# Swapping residues in a nanobody against a carrier domain-containing protein

Target, a carrier domain-containing protein (possibly a single domain of it): MSLTHGKLIGYLRESLNIAHADSESELFSSGLLDSVSMVNLLAFVEQTTGLAIRAEDVTLENFDTPSRIIRFAEASA

Starting nanobody, numbered sequentially like the target: EVQLQASGGGLVQAGGSLRLSCAASGSSFTILAMAWYRQSPGKERELVAKSLGGMISYADSVKGRFTISNDAAKNTVDLQMNSLKPEDTAVYYCNAAYRLRGVGFGDMDTVWGQGTQVTVSS

Structure prediction before any mutation:
């Protein structure tokens, strides 16, 4: 399965109640998501892509914006 | 069940330093995220610092003064607090997201530690 901007932004809006997120919104570093919501987002990425995300992969460079998450998922496929 | 034990609070003069520590204990668990919050009398509990994997974030009011660090092997997270101000006076709480079984992030639960008092005098 593939992770698209639409799926990711849809999840942020629908399940995590982030009404104004876009693909460059800083999710973790800005405080937009708390730790619980960020863990739920990582679980969503795993379910959608089938990837096993390791703790060492969870960096701001890979996960702090939707566009970085998409790039990570594509590079890991 | 996972339990958190916070320690390291105390009384310190403004400009001073303290180091808080939060240790997780229990049987067969994996820590996914850890965070420090604080609460002053009459105010809501607020985030101070959080850590998830290699991601770290701080409240604007403490950036440059506080440093969170974790030791995954010991399941601890510390908060080094430098250049303390009277407005940093609060009860500090640690919080963790963890899982008991499985892999990945899908089966997490959360737990709060007891608070530890930090008092900064002028």
């Amino acid at each position: 399965m593939s992770l698209t901007h639409g799926k990711l932004i849809g999840y942020l809006r629908e399940s995590l109640n982030i009404a104004h997120a876009d693909s460059e919104s800083e999710l973790f570093s800005s405080g937009l998501l708390d730790s619980v919501s960020m863990v739920n987002l990582l679980a969503f990425v795993e379910q959608t892509t089938g990837l096993a995300i390791r703790a060492e992969d969870v960096t701001l460079e890979n996960f702090d914006t939707p566009s970085r998450i998409i790039r990570f998922a594509e590079a890991s496929a | 069940e996972v339990q958190l034990q916070a320690s390291g609070g105390g009384l310190v003069q403004a400009g001073g330093s303290l180091r808080l520590s939060c240790a997780a204990s229990g049987s067969s668990f994996t820590i996914l995220a850890m965070a420090w919050y604080r609460q002053s009398p009459g105010k809501e509990r607020e985030l101070v610092a959080k850590s998830l994997g290699g991601m770290i974030s701080y409240a604007d009011s403490v950036k440059g003064r506080f440093t969170i660090s974790n030791d995954a092997a010991k399941n601890t997270v510390d908060l080094q607090m430098n250049s303390l101000k009277p407005e940093d006076t609060a009860v500090y709480y640690c919080n963790a997201a963890y899982r008991l079984r499985g892999v990945g992030f899908g089966d997490m639960d959360t737990v709060w530690g007891q608070g530890t008092q930090v008092t900064v005098s002028s």

All structures and effects of sequence changes were inferred from computer predictions, not measured.

## Ile56→Ala

Binder Ile56, in CDR2, only grazed target Phe28 and Leu60. With Ile56→Ala, the binder was predicted to bind much less tightly. No reliable bound structure emerged. Such light contacts did not explain the loss, though isoleucine may have supported the loop.

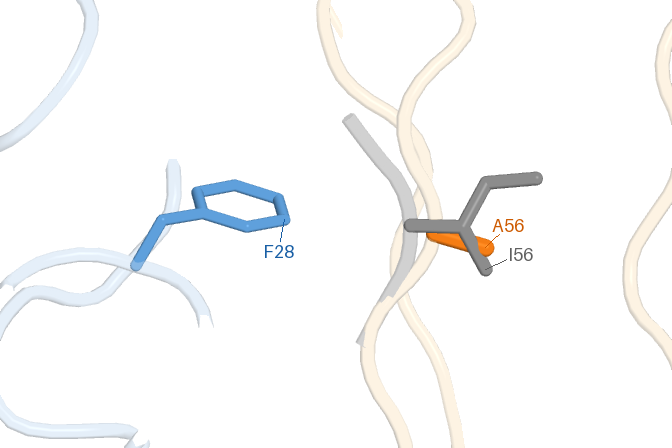
Ile56→Ala laid onto the earlier pose near target Phe28, with the old side chain gray, the new one orange and target residues blue. The close-ups each come from a single predicted structure, whose polar contacts are dashed; the description keeps to bonds found in a majority of the models.

## Leu32→Ile

Binder Leu32, in CDR1, rested against Val39 on a target helix. The Leu32→Ile mutant underperformed the parent sequence in predicted binding. It could not be placed on the target with confidence. Since the two residues are isomers, shape probably mattered here as well as hydrophobicity.

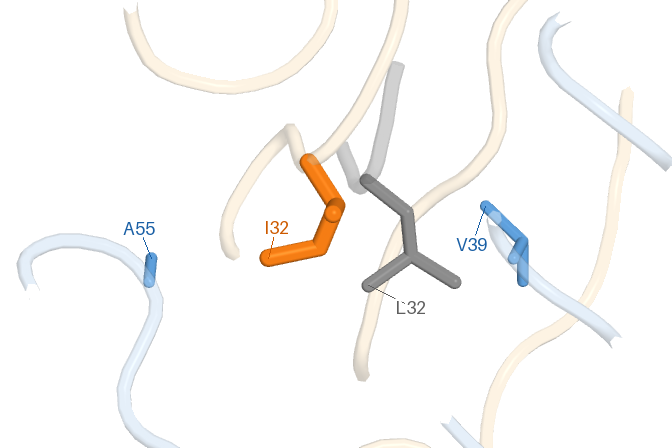
Leu32→Ile with target Val39 and Ala55.

## Gly106→Asp

Binder Gly106, in CDR3, brushed target Ala43 and Glu46. Gly106→Asp probably impaired binding severely, according to the prediction. The mutant had no dependable binding pose, leaving the cause open, and the starting nanobody remained the parent sequence.

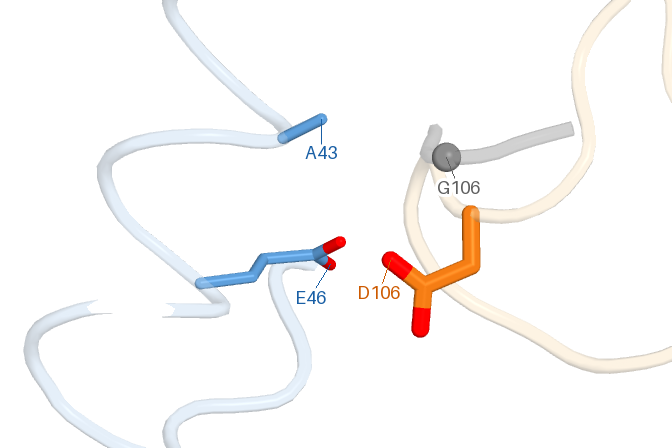
Gly106→Asp with target Ala43 and Glu46.

## Gly54→Trp

Binder Gly54, in CDR2, made a backbone-to-backbone hydrogen bond with Val58 in a target loop. With Gly54→Trp, the modelled association seemed to improve. Tryptophan kept that bond and added packing against target Glu56 and Thr59, likely covering surface that glycine had left bare. The swap was carried forward.

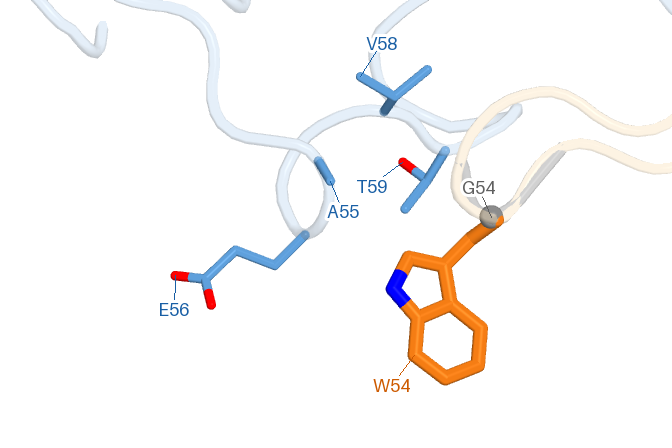
Gly54→Trp with target Ala55, Glu56, Val58 and Thr59.

## Ala35→Asp

Binder Ala35, by CDR1, had no lasting contact with the target. Set against the parent sequence, the Ala35→Asp mutant proved superior in predicted binding. Aspartate formed a hydrogen bond with the target's Ser35, which apparently outweighed the loss of packing between binder Leu52 and target Leu42. Asp35 joined Trp54 in the parent sequence.

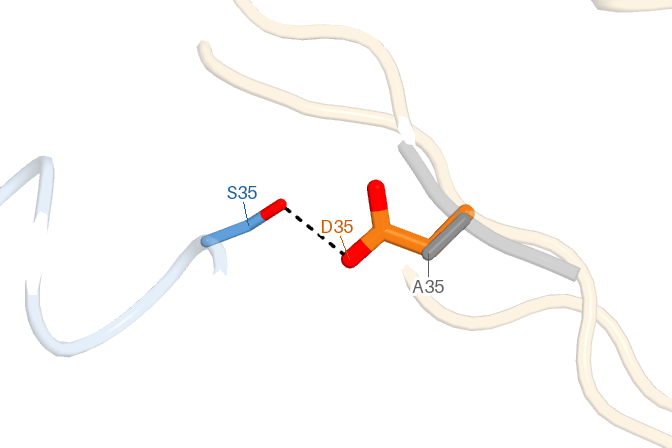
Ala35→Asp with target Ser35.

## Phe105→Arg

Binder Phe105, in CDR3, lay in a hydrophobic patch formed by target Val39, Leu42, Ala43, Ile53 and Val58, and its backbone hydrogen-bonded to target Glu46. Given Phe105→Arg, computed binding dropped sharply. Arginine packed against Glu46 and formed a salt bridge with it, but left the patch. An ion pair was probably poor compensation for so much buried nonpolar surface.

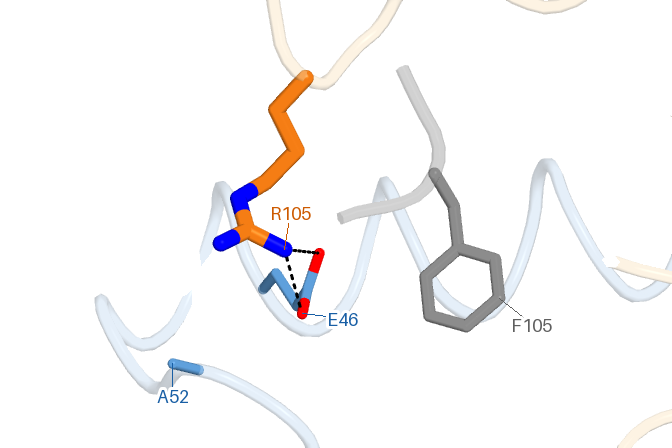
Phe105→Arg with target Glu46 and Ala52, the old binder laid onto the new pose.

## Met55→Ile

Binder Met55, in CDR2, nestled among target Phe28, Met38, Val58, Thr59 and Leu60. With Met55→Ile, the modelled binder appeared to hold the target far less tightly. Isoleucine no longer reached Met38, and binder Ser57 lost its hold on target Phe28 and Ser29. Binder Leu52 shifted from target Val39 to Val58, while binder Thr110 met target Val36. The pocket seemed to need methionine's longer, more flexible chain.

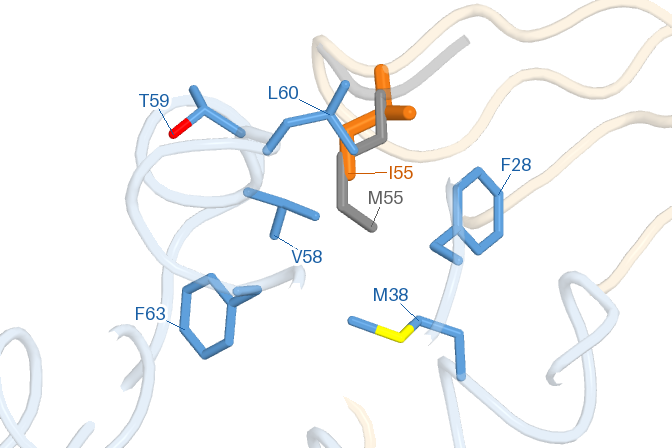
Met55→Ile with target Phe28, Met38, Val58, Thr59, Leu60 and Phe63.

## Trp54→Val

Binder Trp54 covered target Glu56 and Thr59 while bonding to the Val58 backbone. The Trp54→Val mutant fell far short of the parent sequence in predicted binding. Valine retained only the Thr59 contact, although binder Thr110 picked up target Val36. Small size alone could not explain the lost hydrogen bond, since glycine had made it. Valine's branching at the beta carbon, next to the backbone, was a likelier cause.

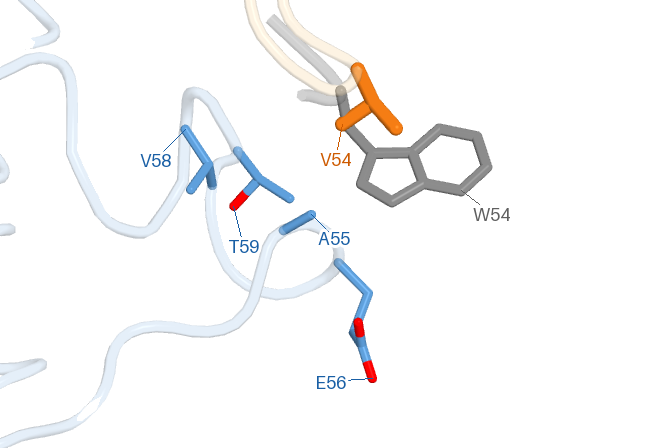
Trp54→Val with target Ala55, Glu56, Val58 and Thr59.

## Trp54→Leu

The parent sequence still had Trp54 against target Glu56, Val58 and Thr59. Trp54→Leu probably improved binding, the prediction suggested. Leucine preserved those contacts, including the hydrogen bond, and binder Met55 gained its own backbone bond to Val58. A smaller side chain, branched farther from the backbone, may have let the two loops settle together. Leu54 was carried forward alongside Asp35.

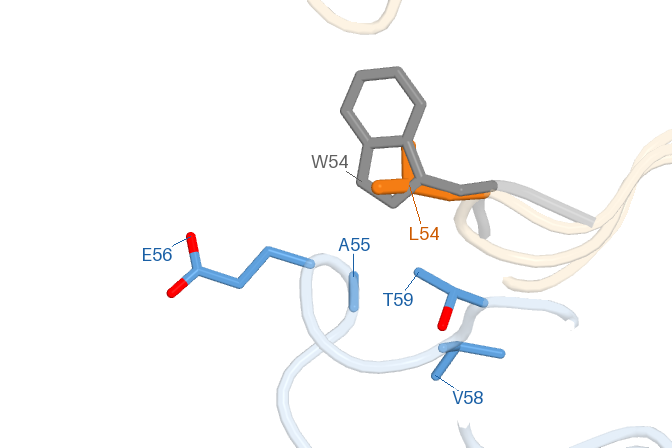
Trp54→Leu with target Ala55, Glu56, Val58 and Thr59.

## Leu54→Ile

Binder Leu54 leaned on target Glu56 and Thr59 and bonded to the Val58 backbone. With Leu54→Ile, the computed association seemed to deteriorate badly. Like valine, isoleucine kept only Thr59. Binder Met55 also lost its bond to Val58, and binder Leu52 left target Ser35. New contacts from binder Asp35 to the target's Ser35 backbone and from binder Thr110 to target Val36 did not compensate. Beta branching again looked like the obstacle to backbone pairing.

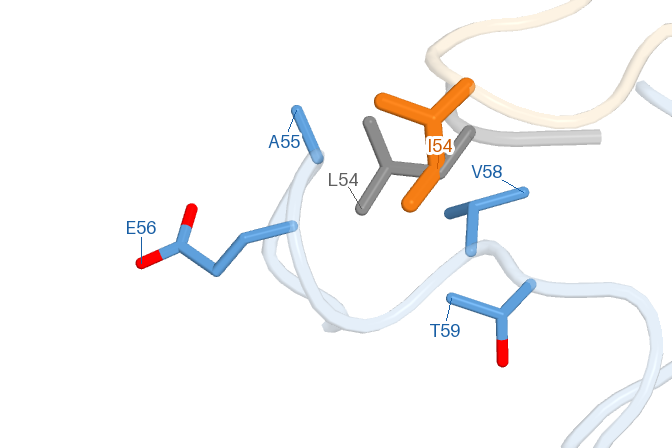
Leu54→Ile with target Ala55, Glu56, Val58 and Thr59.

## Gly106→Asp with Asp35 and Leu54

Binder Gly106 still sat lightly against target Ala43 and Glu46. This time, the Gly106→Asp mutant was about indistinguishable from the parent sequence in predicted binding. Aspartate skimmed the same residues and target Gln47, and was not kept. The contacts did not explain the contrast with its earlier result, though the improved interface may have tolerated the swap better.

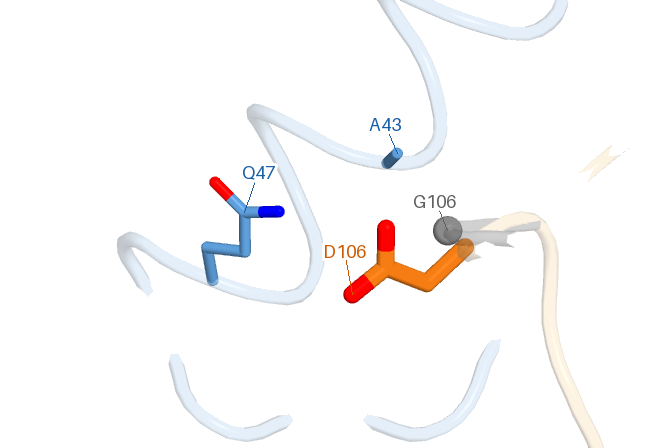
Gly106→Asp with target Ala43 and Gln47.

## Gly104→Ala

Binder Gly104, in CDR3, made only glancing contact with target Glu46. Given Gly104→Ala, predicted binding dropped. Alanine found no steady partner, and binder Phe105 traded packing on target Val58 for Glu46. Glycine's backbone freedom may have helped seat the neighboring ring.

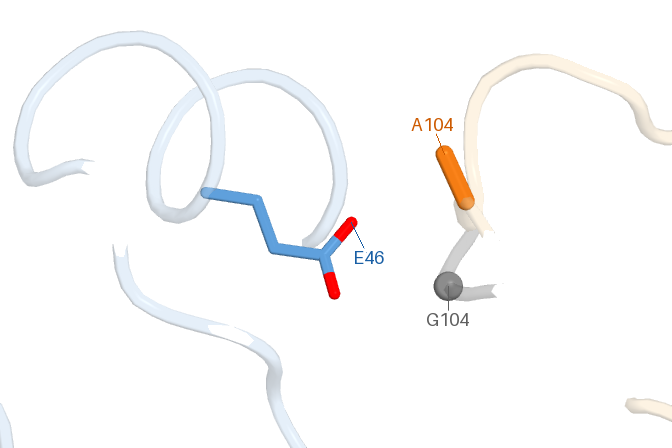
Gly104→Ala with target Glu46.

## Phe105→Leu

Binder Phe105 still filled the patch around target Val39, Leu42 and Ile53. With Phe105→Leu, the binder was expected to bind much less tightly. Leucine made no persistent contact with the target. Hydrophobicity alone seemed insufficient, suggesting that the patch called for a ring's reach and flat face.

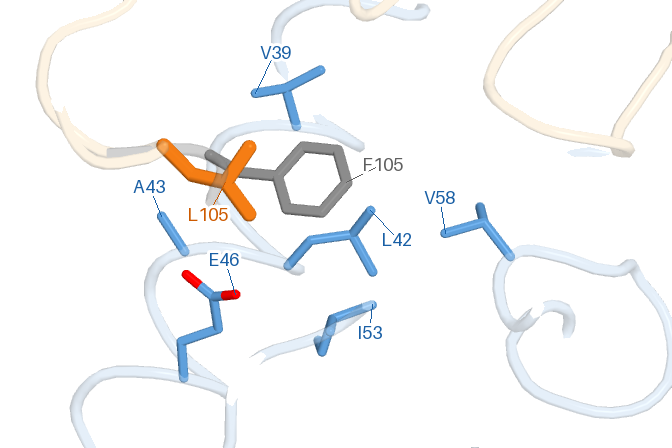
Phe105→Leu with target Val39, Leu42, Ala43, Glu46, Ile53 and Val58.

## Phe105→Tyr

The same binder Phe105 spanned that patch from target Ala43 to Val58. The Phe105→Tyr mutant roughly matched the parent sequence in predicted binding. Tyrosine gave up Val58 and added packing on target Glu46, while keeping the other contacts and the backbone hydrogen bond. The aromatic ring was probably what counted, and phenylalanine stayed.

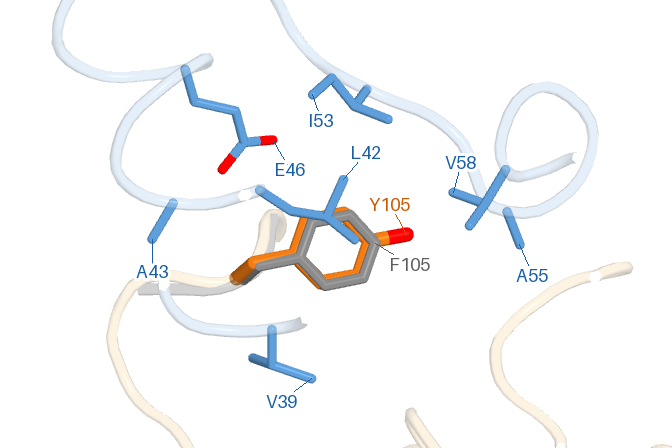
Phe105→Tyr with target Val39, Leu42, Ala43, Glu46, Ile53, Ala55 and Val58.

## Gly53→Asp

Binder Gly53, in CDR2, just reached target Ala55 and Val58. Gly53→Asp probably impaired binding, judging by the prediction. Aspartate pressed against both residues, and binder Leu52 regained target Leu42. The added contact likely came at the price of placing a charge against nonpolar side chains, or of restricting the loop.

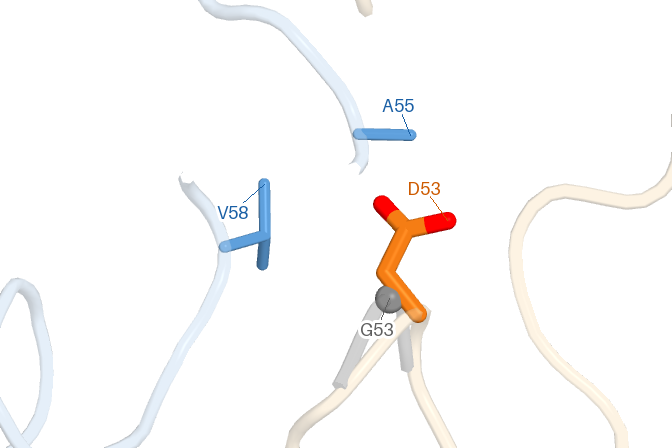
Gly53→Asp with target Ala55 and Val58.

## Ser57→Pro

Binder Ser57, in CDR2, rested on target Phe28 and hydrogen-bonded to the backbone of target Ser29. With Ser57→Pro, the modelled association seemed to deteriorate greatly. Proline stayed on Phe28 but lost the bond, and binder Leu52 moved from target Ser35 to Leu42. Proline has neither a hydroxyl nor an amide hydrogen to donate, and its rigidity may also have distorted CDR2.

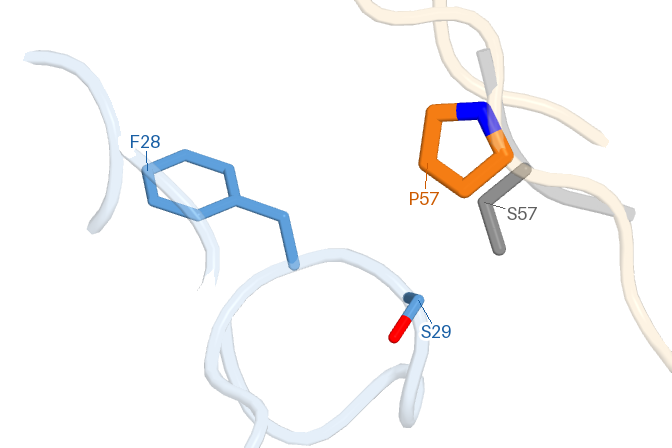
Ser57→Pro with target Phe28 and Ser29.

## What the predictions favor for this target

The best design carried Ala35→Asp and Gly54→Leu, the latter reached by way of tryptophan. It was predicted to bind far better than the starting nanobody, with a confidently modelled interface.

Final sequence: EVQLQASGGGLVQAGGSLRLSCAASGSSFTILAMDWYRQSPGKERELVAKSLGLMISYADSVKGRFTISNDAAKNTVDLQMNSLKPEDTAVYYCNAAYRLRGVGFGDMDTVWGQGTQVTVSS

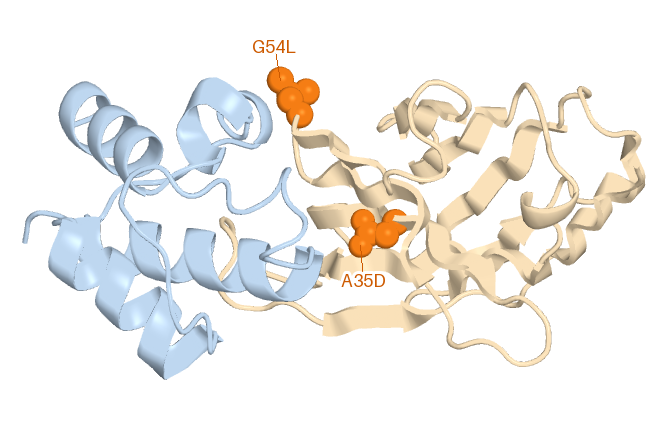
The final complex, with the target pale blue, the binder pale orange and side chains that differ from the start as orange spheres.

The predictions favored two hydrophobic anchors on the binder: an aromatic ring at 105, phenylalanine or tyrosine, for the patch around target Val39, Leu42 and Ile53, and methionine at 55, reaching target Met38. At binder position 54, leucine did best, covering target Glu56 and Thr59 while the backbone paired with target Val58.

They also favored hydrogen bonds from binder Asp35 to target Ser35 and from binder Ser57 to the target's Ser29 backbone. Binder Leu32 and Ile56 were worth keeping, as were the glycines at 53 and 104. Binder Lys50, Leu52 and Met108 also contacted the target, but were never varied.

The swaps to avoid, by these predictions, were beta-branched residues at binder positions 54 and 55, arginine or leucine at 105, and proline at 57. Aspartate at 106 was neutral at best.